# Mutating a nanobody against a bacterial monooxygenase family protein

The target is an antibiotic biosynthesis monooxygenase family protein from Gammaproteobacteria.

Target sequence: MFVAVYEFEVKPGFESDFQKYWLEFTKGIYRQCGSLGSRLHQVSEHFYVGYAQWPDRMTWNEAKNIELGEEYQSAGDAMRACLVRSNTRFEMEVVSDYLQQEEALLEDLSG

Starting nanobody, numbered sequentially along the chain: EVQLVESGGGLVQPGGSLTLSCAASGFTFSRSNMAWYRQAPGKKRELVAGILRDGGTLYDDSVKGRFTISRDNAKNSVYLQMNSLRAEDTAVYYCARQEKIGIYEIGYVWGQGTLVTVSS

In silico complex, binder last:
Amino acid sequence: MFVAVYEFEVKPGFESDFQKYWLEFTKGIYRQCGSLGSRLHQVSEHFYVGYAQWPDRMTWNEAKNIELGEEYQSAGDAMRACLVRSNTRFEMEVVSDYLQQEEALLEDLSG
Amino acid sequence: EVQLVESGGGLVQPGGSLTLSCAASGFTFSRSNMAWYRQAPGKKRELVAGILRDGGTLYDDSVKGRFTISRDNAKNSVYLQMNSLRAEDTAVYYCARQEKIGIYEIGYVWGQGTLVTVSS
């Protein structure tokens, strides 16, 4: 299992919008690109860290080339407009795993 | 090859106006997020204004109400109308196209820059 860790510096005053659009965009990544889920963490007032799980590095590398549905693409554009900068901090392989297990992400897929 | 060519820079008095232009080629302009950045001597390059492919705009607080970003998809061009210019607006202004480097990570393709000097 592959893990990517992202850093985000958010423009002052855009924190709530960033969190909203990050979530909508990330749902698209989960639904359409094969992500195993993500968490967004607040480190300080304007700094955030994202933790993302993937089946493997190849699936993660190919995700940037996948064209998302329009609603997710628009959320990504809006999310990026809230940022001063972003970068991938760490690219990691899971070597031991002792996290509490959940069966699935809580979302309504019944349409 | 992606190209961004800025023009319209020059010397202007405080309180004056200037229009910067950026001619773009080598990519699908109508689907790209574009921006103007500036860099004063000894300072970091910083965002001035951005324009999304859907027309949405973003401005740095220091230029709100004075600067207007716009785009013309038929001419593959981005503009920055700068009004009420101040000495602190003196910088090299860069046109930029947002580039997706990774899933969340953004980068930019830069033009050569055009100098704006605001001086008496």

All structures and binding effects described here are computed, not measured in an experiment.

## 1. Asn33→Thr and Leu58→Met

What happens when the starting nanobody takes Asn33→Thr in CDR1 and Leu58→Met in CDR2?

Predicted binding is much stronger, and this variant becomes the current lead. Leu58 rests against target Ala81; the longer, flexible methionine keeps that contact and also reaches target Phe14. Residue 33 only grazes target Asp77 in either form. Elsewhere, binder Leu47, Leu52 and Lys100 gain contacts with target Lys11, Ala78 and Arg80, respectively. Fuller nonpolar packing is a plausible cause, though neither mutation is tested alone.

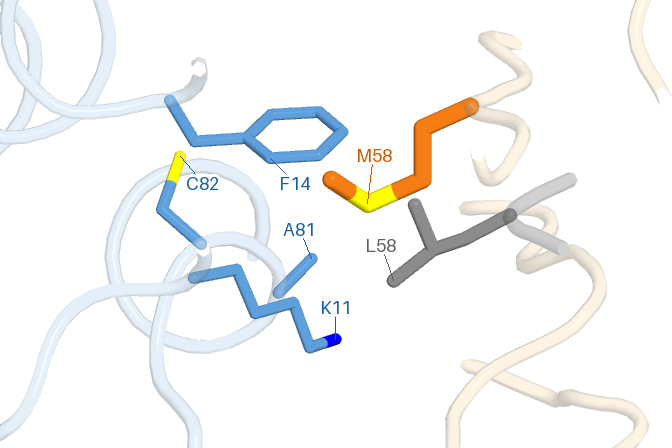
Leu58→Met beside target Lys11, Phe14, Ala81 and Cys82, with the old side chain gray, the new one orange and target residues blue. These views use one predicted model apiece and draw its polar contacts as dashes; some don't hold up in repeat predictions, and the text doesn't count them.

## 2. Leu52→Asn and Asp54→Tyr

How does the current lead respond to Leu52→Asn and Asp54→Tyr, both in CDR2?

Predicted binding weakens. Leu52 lies against target Asp77 and Ala78, packing that the polar asparagine gives up. Tyr54 reaches target Glu70 and Gln73, whereas the aspartate only skims Ser74, but binder Lys100 and Ile103 lose their hold on target Lys64. The tyrosine's new contacts apparently do not repay these losses.

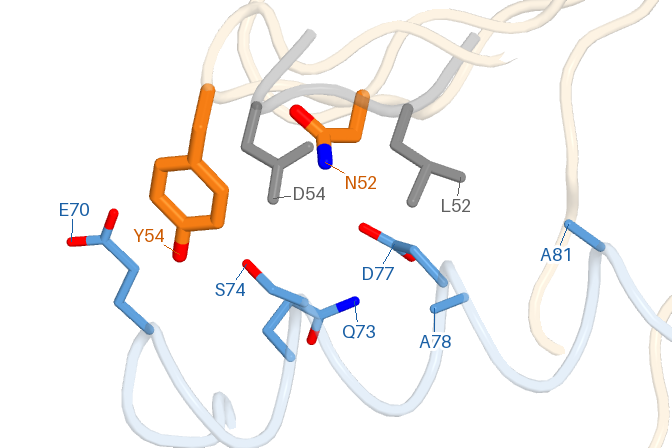
Leu52→Asn and Asp54→Tyr with target Glu70, Gln73, Ser74, Asp77 and Ala78.

## 3. Thr33→Ser and Tyr104→His

What follows from Thr33→Ser in CDR1 together with Tyr104→His in CDR3?

The variant is predicted to bind more weakly. Tyr104 sits in a pocket formed by target Tyr6, Phe8, Trp22, Phe25 and Met79, and hydrogen-bonds to Thr26. The smaller histidine loses Trp22 and Thr26, while neighboring binder Glu105 lets go of target Asn87 and Thr88. Ser33 gains a hydrogen bond to target Asp77, and other contacts form nearby, but poorer filling of the aromatic pocket probably outweighs them.

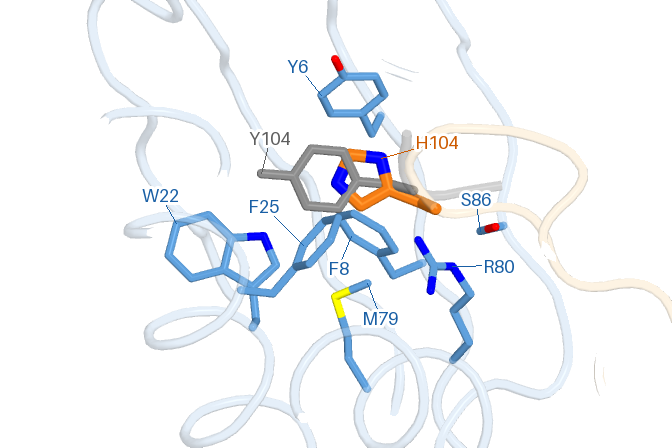
Tyr104→His among target Tyr6, Phe8, Trp22, Phe25 and Met79.

## 4. Arg53→Leu and Gly102→Ser

Where do Arg53→Leu in CDR2 and Gly102→Ser in CDR3 leave predicted binding?

It is weaker than in the current lead. Arg53 forms a salt bridge with target Asp77 and leans on Gln73, while the uncharged leucine hardly engages either. Ser102, like glycine, makes only glancing contact with target Lys64 and Arg80. The missing salt bridge is a likely cost, even though binder Thr33 picks up a hydrogen bond to that same aspartate.

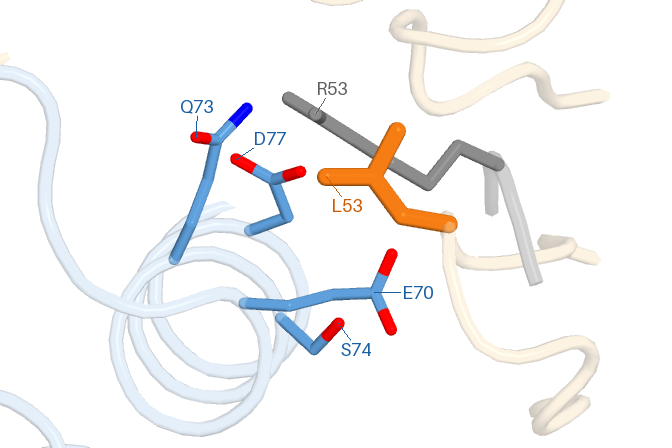
Arg53→Leu near target Glu70, Gln73, Ser74 and Asp77.

## 5. Thr33→Ile and Gly102→Ser

What if Gly102→Ser is paired with Thr33→Ile in CDR1?

Weaker binding is predicted. Ile33 presses more closely on target Asp77 than threonine does, placing a nonpolar group beside a charge. Ser102 adds no firm contact, and binder Ile103 loses target Lys64. Glycine may allow a loop shape that serine disfavors, but the two mutations' effects cannot be separated.

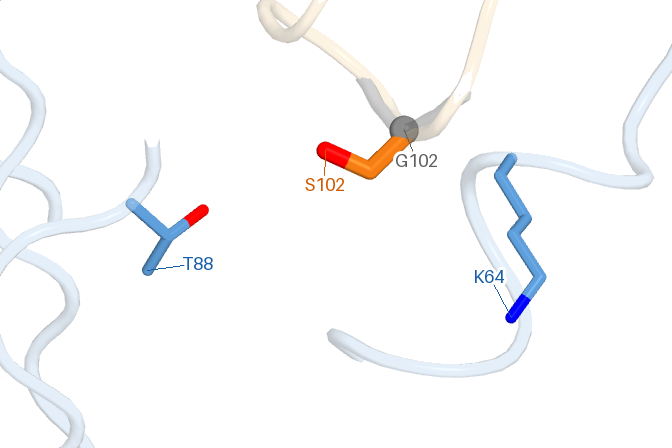
Gly102→Ser with target Lys64 and Thr88.

## 6. Gln98→Val and Ile101→Trp

How do the CDR3 mutations Gln98→Val and Ile101→Trp fare?

Predicted binding is much weaker. Gln98 lies against target Arg80, whereas the shorter valine finds no lasting partner. Ile101 only brushes target Lys64, and the bulky tryptophan settles on nothing. Binder Lys100 also loses its hydrogen bond to the backbone of target Lys64. These modest losses do not fully explain so large a drop.

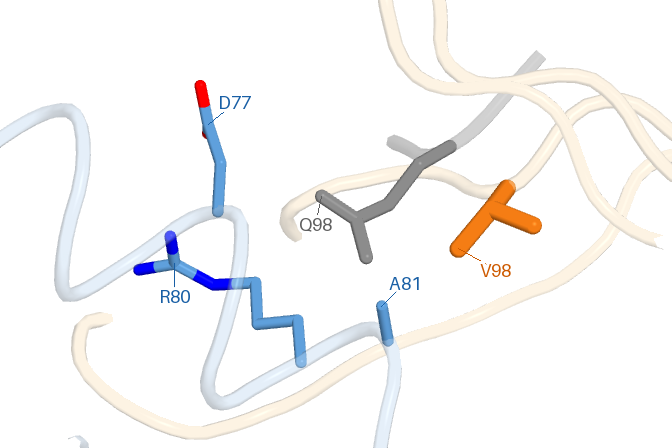
Gln98→Val near target Asp77, Arg80 and Ala81.

## 7. Gly102→Glu and Glu105→Leu

What is the effect of Gly102→Glu and Glu105→Leu within CDR3?

The pair makes predicted binding much weaker. In the current lead, Glu105 contacts target Asn87 and hydrogen-bonds to both the side chain and backbone of Thr88. The variant cannot be placed reliably on the target, so its contacts are unknown. Leucine's side chain cannot form hydrogen bonds, and glutamate adds bulk and charge at position 102; either could be responsible.

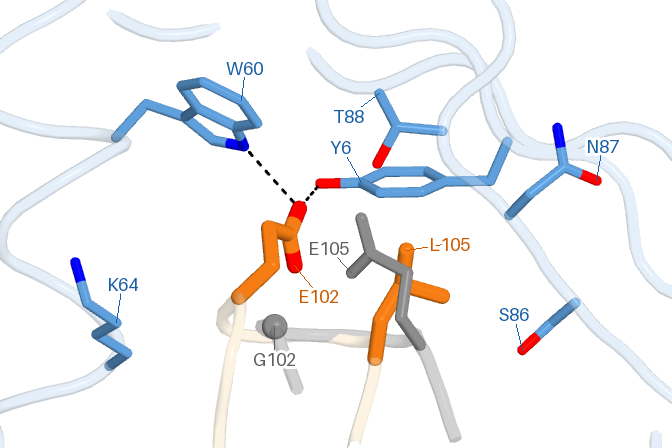
Gly102→Glu and Glu105→Leu with target Trp60, Lys64, Asn87 and Thr88.

## 8. Thr33→Glu and Gly102→Met

Which way does the prediction move with Thr33→Glu in CDR1 and Gly102→Met in CDR3?

It moves to much weaker binding. Both original residues have little contact with the target, and no dependable arrangement emerges for the variant. Glu33 might be repelled by nearby target Asp77, while Met102 might crowd the loop near target Lys64 and Arg80. Light contact does not guarantee that a position is free to change.

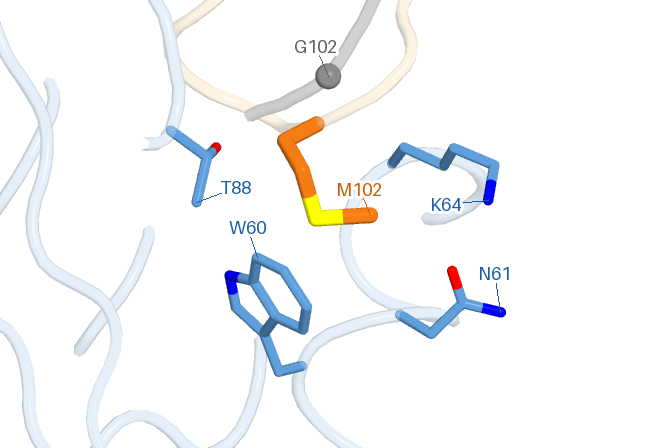
Gly102→Met near target Trp60, Asn61, Lys64 and Thr88.

## 9. Lys100→Glu and Ile103→Leu

What comes of Lys100→Glu and Ile103→Leu in CDR3?

Predicted binding is stronger, and both mutations pass into the current lead. Lys100 hydrogen-bonds to the backbone of target Lys64 but holds a positive charge close to Arg80. Glutamate gives up that bond and forms a salt bridge with Arg80, although it now lies near the negative target Asp77. Leu103 keeps isoleucine's contacts with target Ile29, Trp54, Ala63, Lys64 and Arg80, losing Phe25. The charge reversal seems the likelier source of the gain, but it is not isolated.

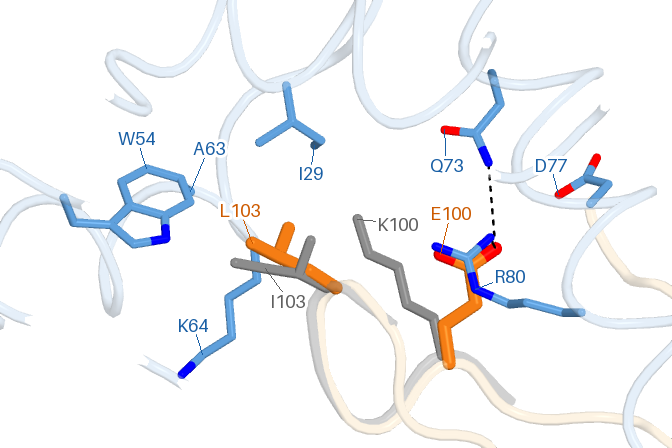
Lys100→Glu and Ile103→Leu with target Ile29, Trp54, Lys64, Asp77 and Arg80.

## 10. Leu52→Glu and Leu103→Glu

How does a variant with Leu52→Glu in CDR2 and Leu103→Glu in CDR3 compare with the current lead?

Its predicted binding is much weaker. Leu52 covers target Asp77 and Ala78, and Leu103 nestles among target Ile29, Trp54, Ala63 and Lys64. The variant's placement is too uncertain to show new contacts. Plausibly, one glutamate is repelled by Asp77 while the other would have to bury its charge in largely nonpolar surroundings.

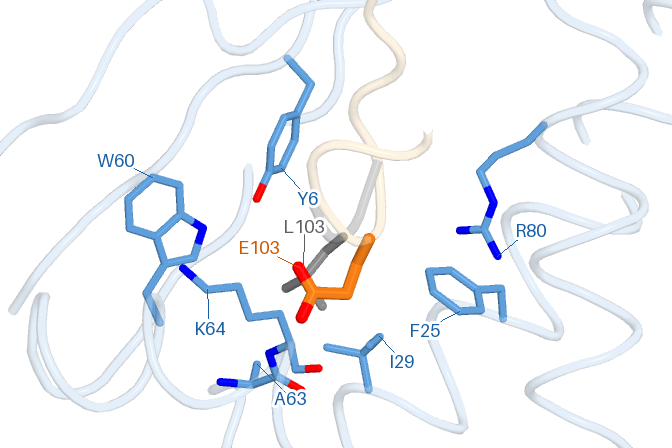
Leu103→Glu among target Phe25, Ile29, Trp60, Ala63 and Lys64.

## 11. Asp54→Asn and Gln98→Ile

What do Asp54→Asn in CDR2 and Gln98→Ile in CDR3 do together?

They strengthen predicted binding, making this variant the current lead. Asn54 hydrogen-bonds to target Ser74, which aspartate only skims, and removes a negative charge near an acidic stretch of the target. Ile98 trades glutamine's packing and hydrogen bond at target Arg80 for nonpolar contact with Ala81. In the binder's framework, Tyr37 gains a hydrogen bond to target Lys11, and Leu47 reaches target Phe14. Either mutation, or both, may account for the gain.

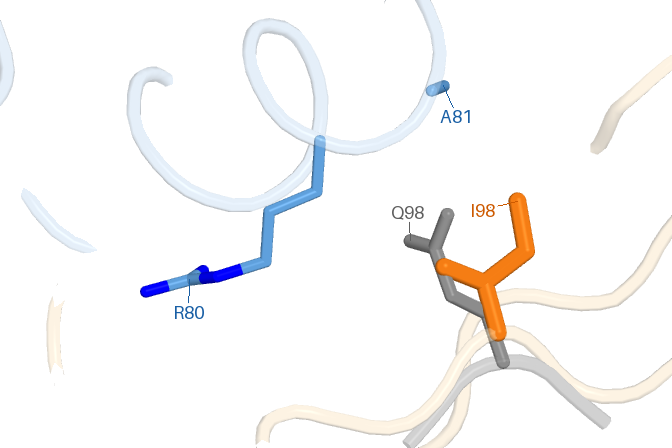
Gln98→Ile beside target Arg80 and Ala81.

## 12. Tyr104→Ile and Glu105→Thr

What results from the adjacent CDR3 mutations Tyr104→Ile and Glu105→Thr?

Binding is predicted to be much weaker. Tyr104 fills the target's aromatic pocket and bonds to Thr26, while binder Glu105 bonds to target Thr88. No trustworthy complex emerges once they are replaced. Isoleucine lacks both the ring and the hydroxyl, and threonine has less reach than glutamate, so two neighboring anchors are probably compromised at once.

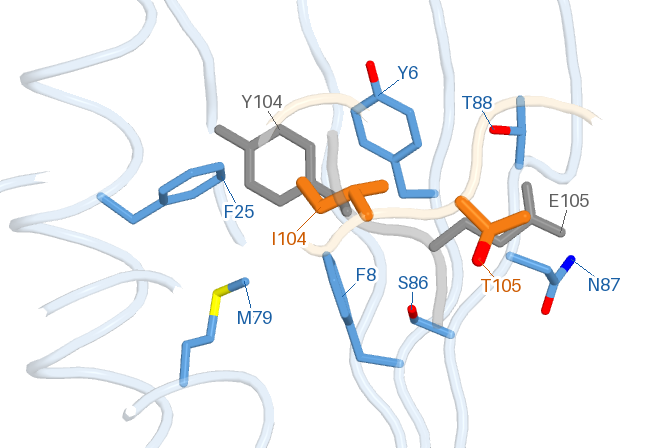
Tyr104→Ile and Glu105→Thr with target Tyr6, Phe8, Phe25, Asn87 and Thr88.

## 13. Leu103→Ile and Glu105→Leu

What happens when Leu103→Ile restores a starting CDR3 residue alongside Glu105→Leu?

Predicted binding becomes much weaker, and the nanobody docks differently. Residue 103 leaves target Trp54, Ala63 and Lys64 to lie against Phe25, Gly76, Met79 and Arg80. Leu105 bonds to target Thr88 through its backbone, without glutamate's side-chain bond or its contact with Asn87. Since earlier leads accommodate Ile103, losing Glu105 is the more likely cause.

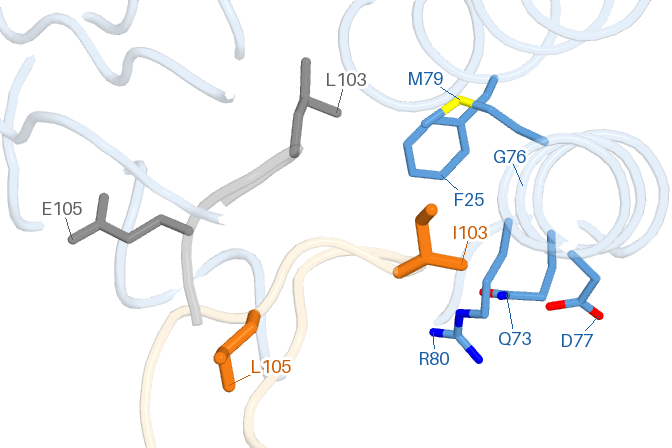
Leu103→Ile and Glu105→Leu near target Phe25, Gly76, Met79 and Arg80, with the old binder laid onto the new pose.

## 14. Arg53→Gln and Glu105→Met

How does predicted binding respond to Arg53→Gln in CDR2 and Glu105→Met in CDR3?

It is much weaker. Neutral Gln53 cannot keep arginine's salt bridge to target Asp77 and scarcely meets Gln73. Met105 lies along target Ser86 and Asn87 but loses glutamate's hydrogen bond to Thr88. Packing alone appears to be a poor substitute for these polar links.

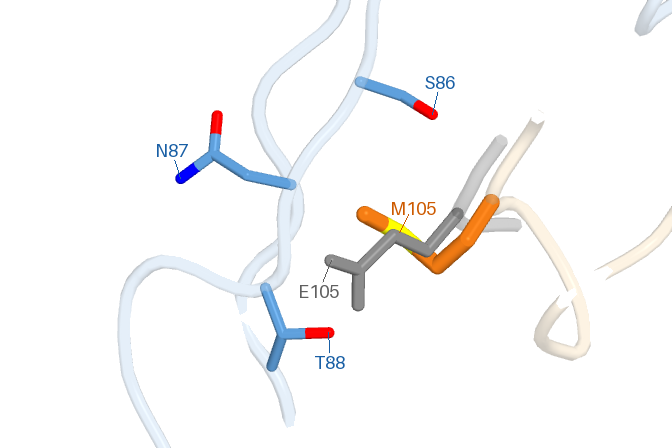
Glu105→Met beside target Ser86, Asn87 and Thr88.

## 15. Thr33→His and Glu100→Gln

What is the outcome of Thr33→His in CDR1 with Glu100→Gln in CDR3?

Much weaker binding is predicted. Gln100 hydrogen-bonds to target Arg80 but lacks glutamate's salt bridge and its bond to target Gln73. His33 moves onto target Ala81, which binder Ile98 no longer contacts, and binder Tyr37 loses its packing against target Lys11. Both the lost charge pair and displacement by the larger histidine could contribute.

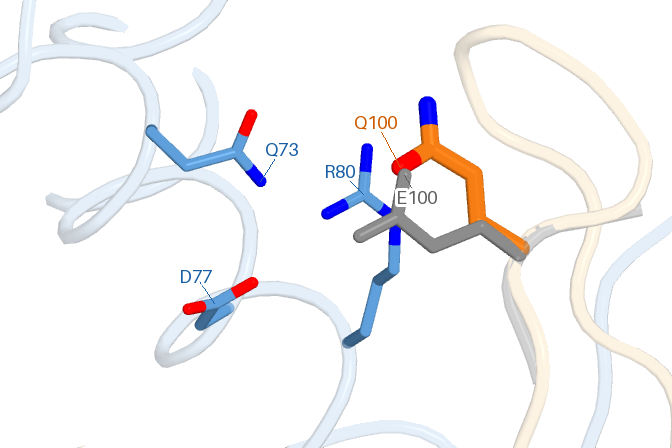
Glu100→Gln with target Gln73, Asp77 and Arg80.

## 16. Tyr59→Arg and Ile106→Phe

How do Tyr59→Arg in CDR2 and Ile106→Phe in CDR3 affect the current lead?

Predicted binding is weaker. Residue 59 only brushes target Phe14 either way. Phe106 keeps isoleucine's packing with target Arg80, Leu83 and Arg85 and touches Ser86, but its backbone no longer hydrogen-bonds to Ser86. Binder Tyr108 also loses its bond to the backbone of target Val84. The larger ring may push the loop out of alignment with this target strand.

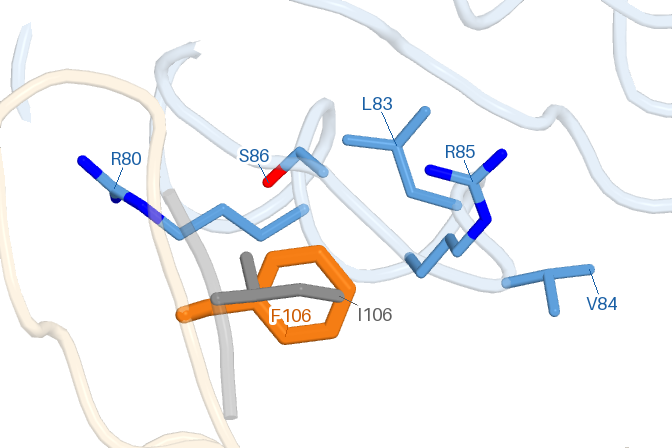
Ile106→Phe along target Arg80, Leu83, Val84, Arg85 and Ser86.

## What the predictions favor

The best design is variant 11, which carries Asn33→Thr, Asp54→Asn, Leu58→Met, Gln98→Ile, Lys100→Glu and Ile103→Leu. Its predicted binding is much stronger than that of the starting nanobody, and its interface is modelled with confidence.

Final sequence: EVQLVESGGGLVQPGGSLTLSCAASGFTFSRSTMAWYRQAPGKKRELVAGILRNGGTMYDDSVKGRFTISRDNAKNSVYLQMNSLRAEDTAVYYCARIEEIGLYEIGYVWGQGTLVTVSS

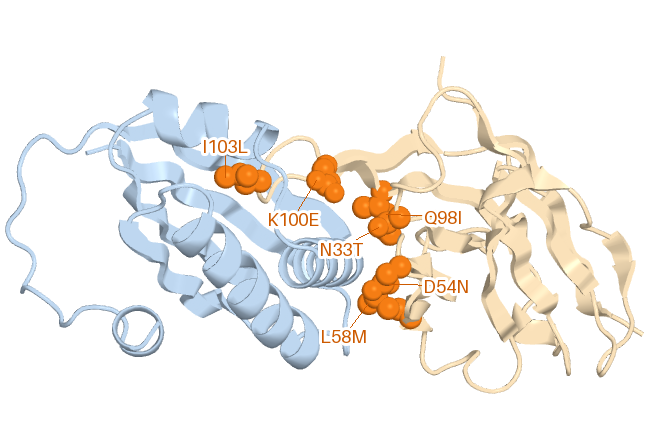
The whole final complex, with the target pale blue, the binder pale orange and side chains that differ from the start as orange spheres.

Because mutations come in pairs, preferences at single positions remain inferences. CDR3 carries the core of the modelled interface. The predictions favor tyrosine at 104 for the target's aromatic pocket and Thr26, an aliphatic residue at 103 against target Trp54 and Ala63, and glutamate at 105 for target Thr88. Isoleucine at 106 preserves the backbone bond to target Ser86.

Along the target helix bearing Asp77 and Arg80, they favor complementary charges from binder Arg53 and Glu100, with neutral Asn54 bonding to target Ser74. Nonpolar binder Leu52, Met58 and Ile98 cover the patch around target Ala78, Ala81 and Phe14, supported by framework Tyr37 and Leu47 at target Lys11.

The predictions disfavor variants that put charge at 52 and 103, shrink the side chain at 104, or trade salt bridges and hydrogen bonds for packing at 53, 105 or 106. Every variant replacing Gly102 or Thr33 also has weaker predicted binding, so both are best kept despite their slight contact with the target.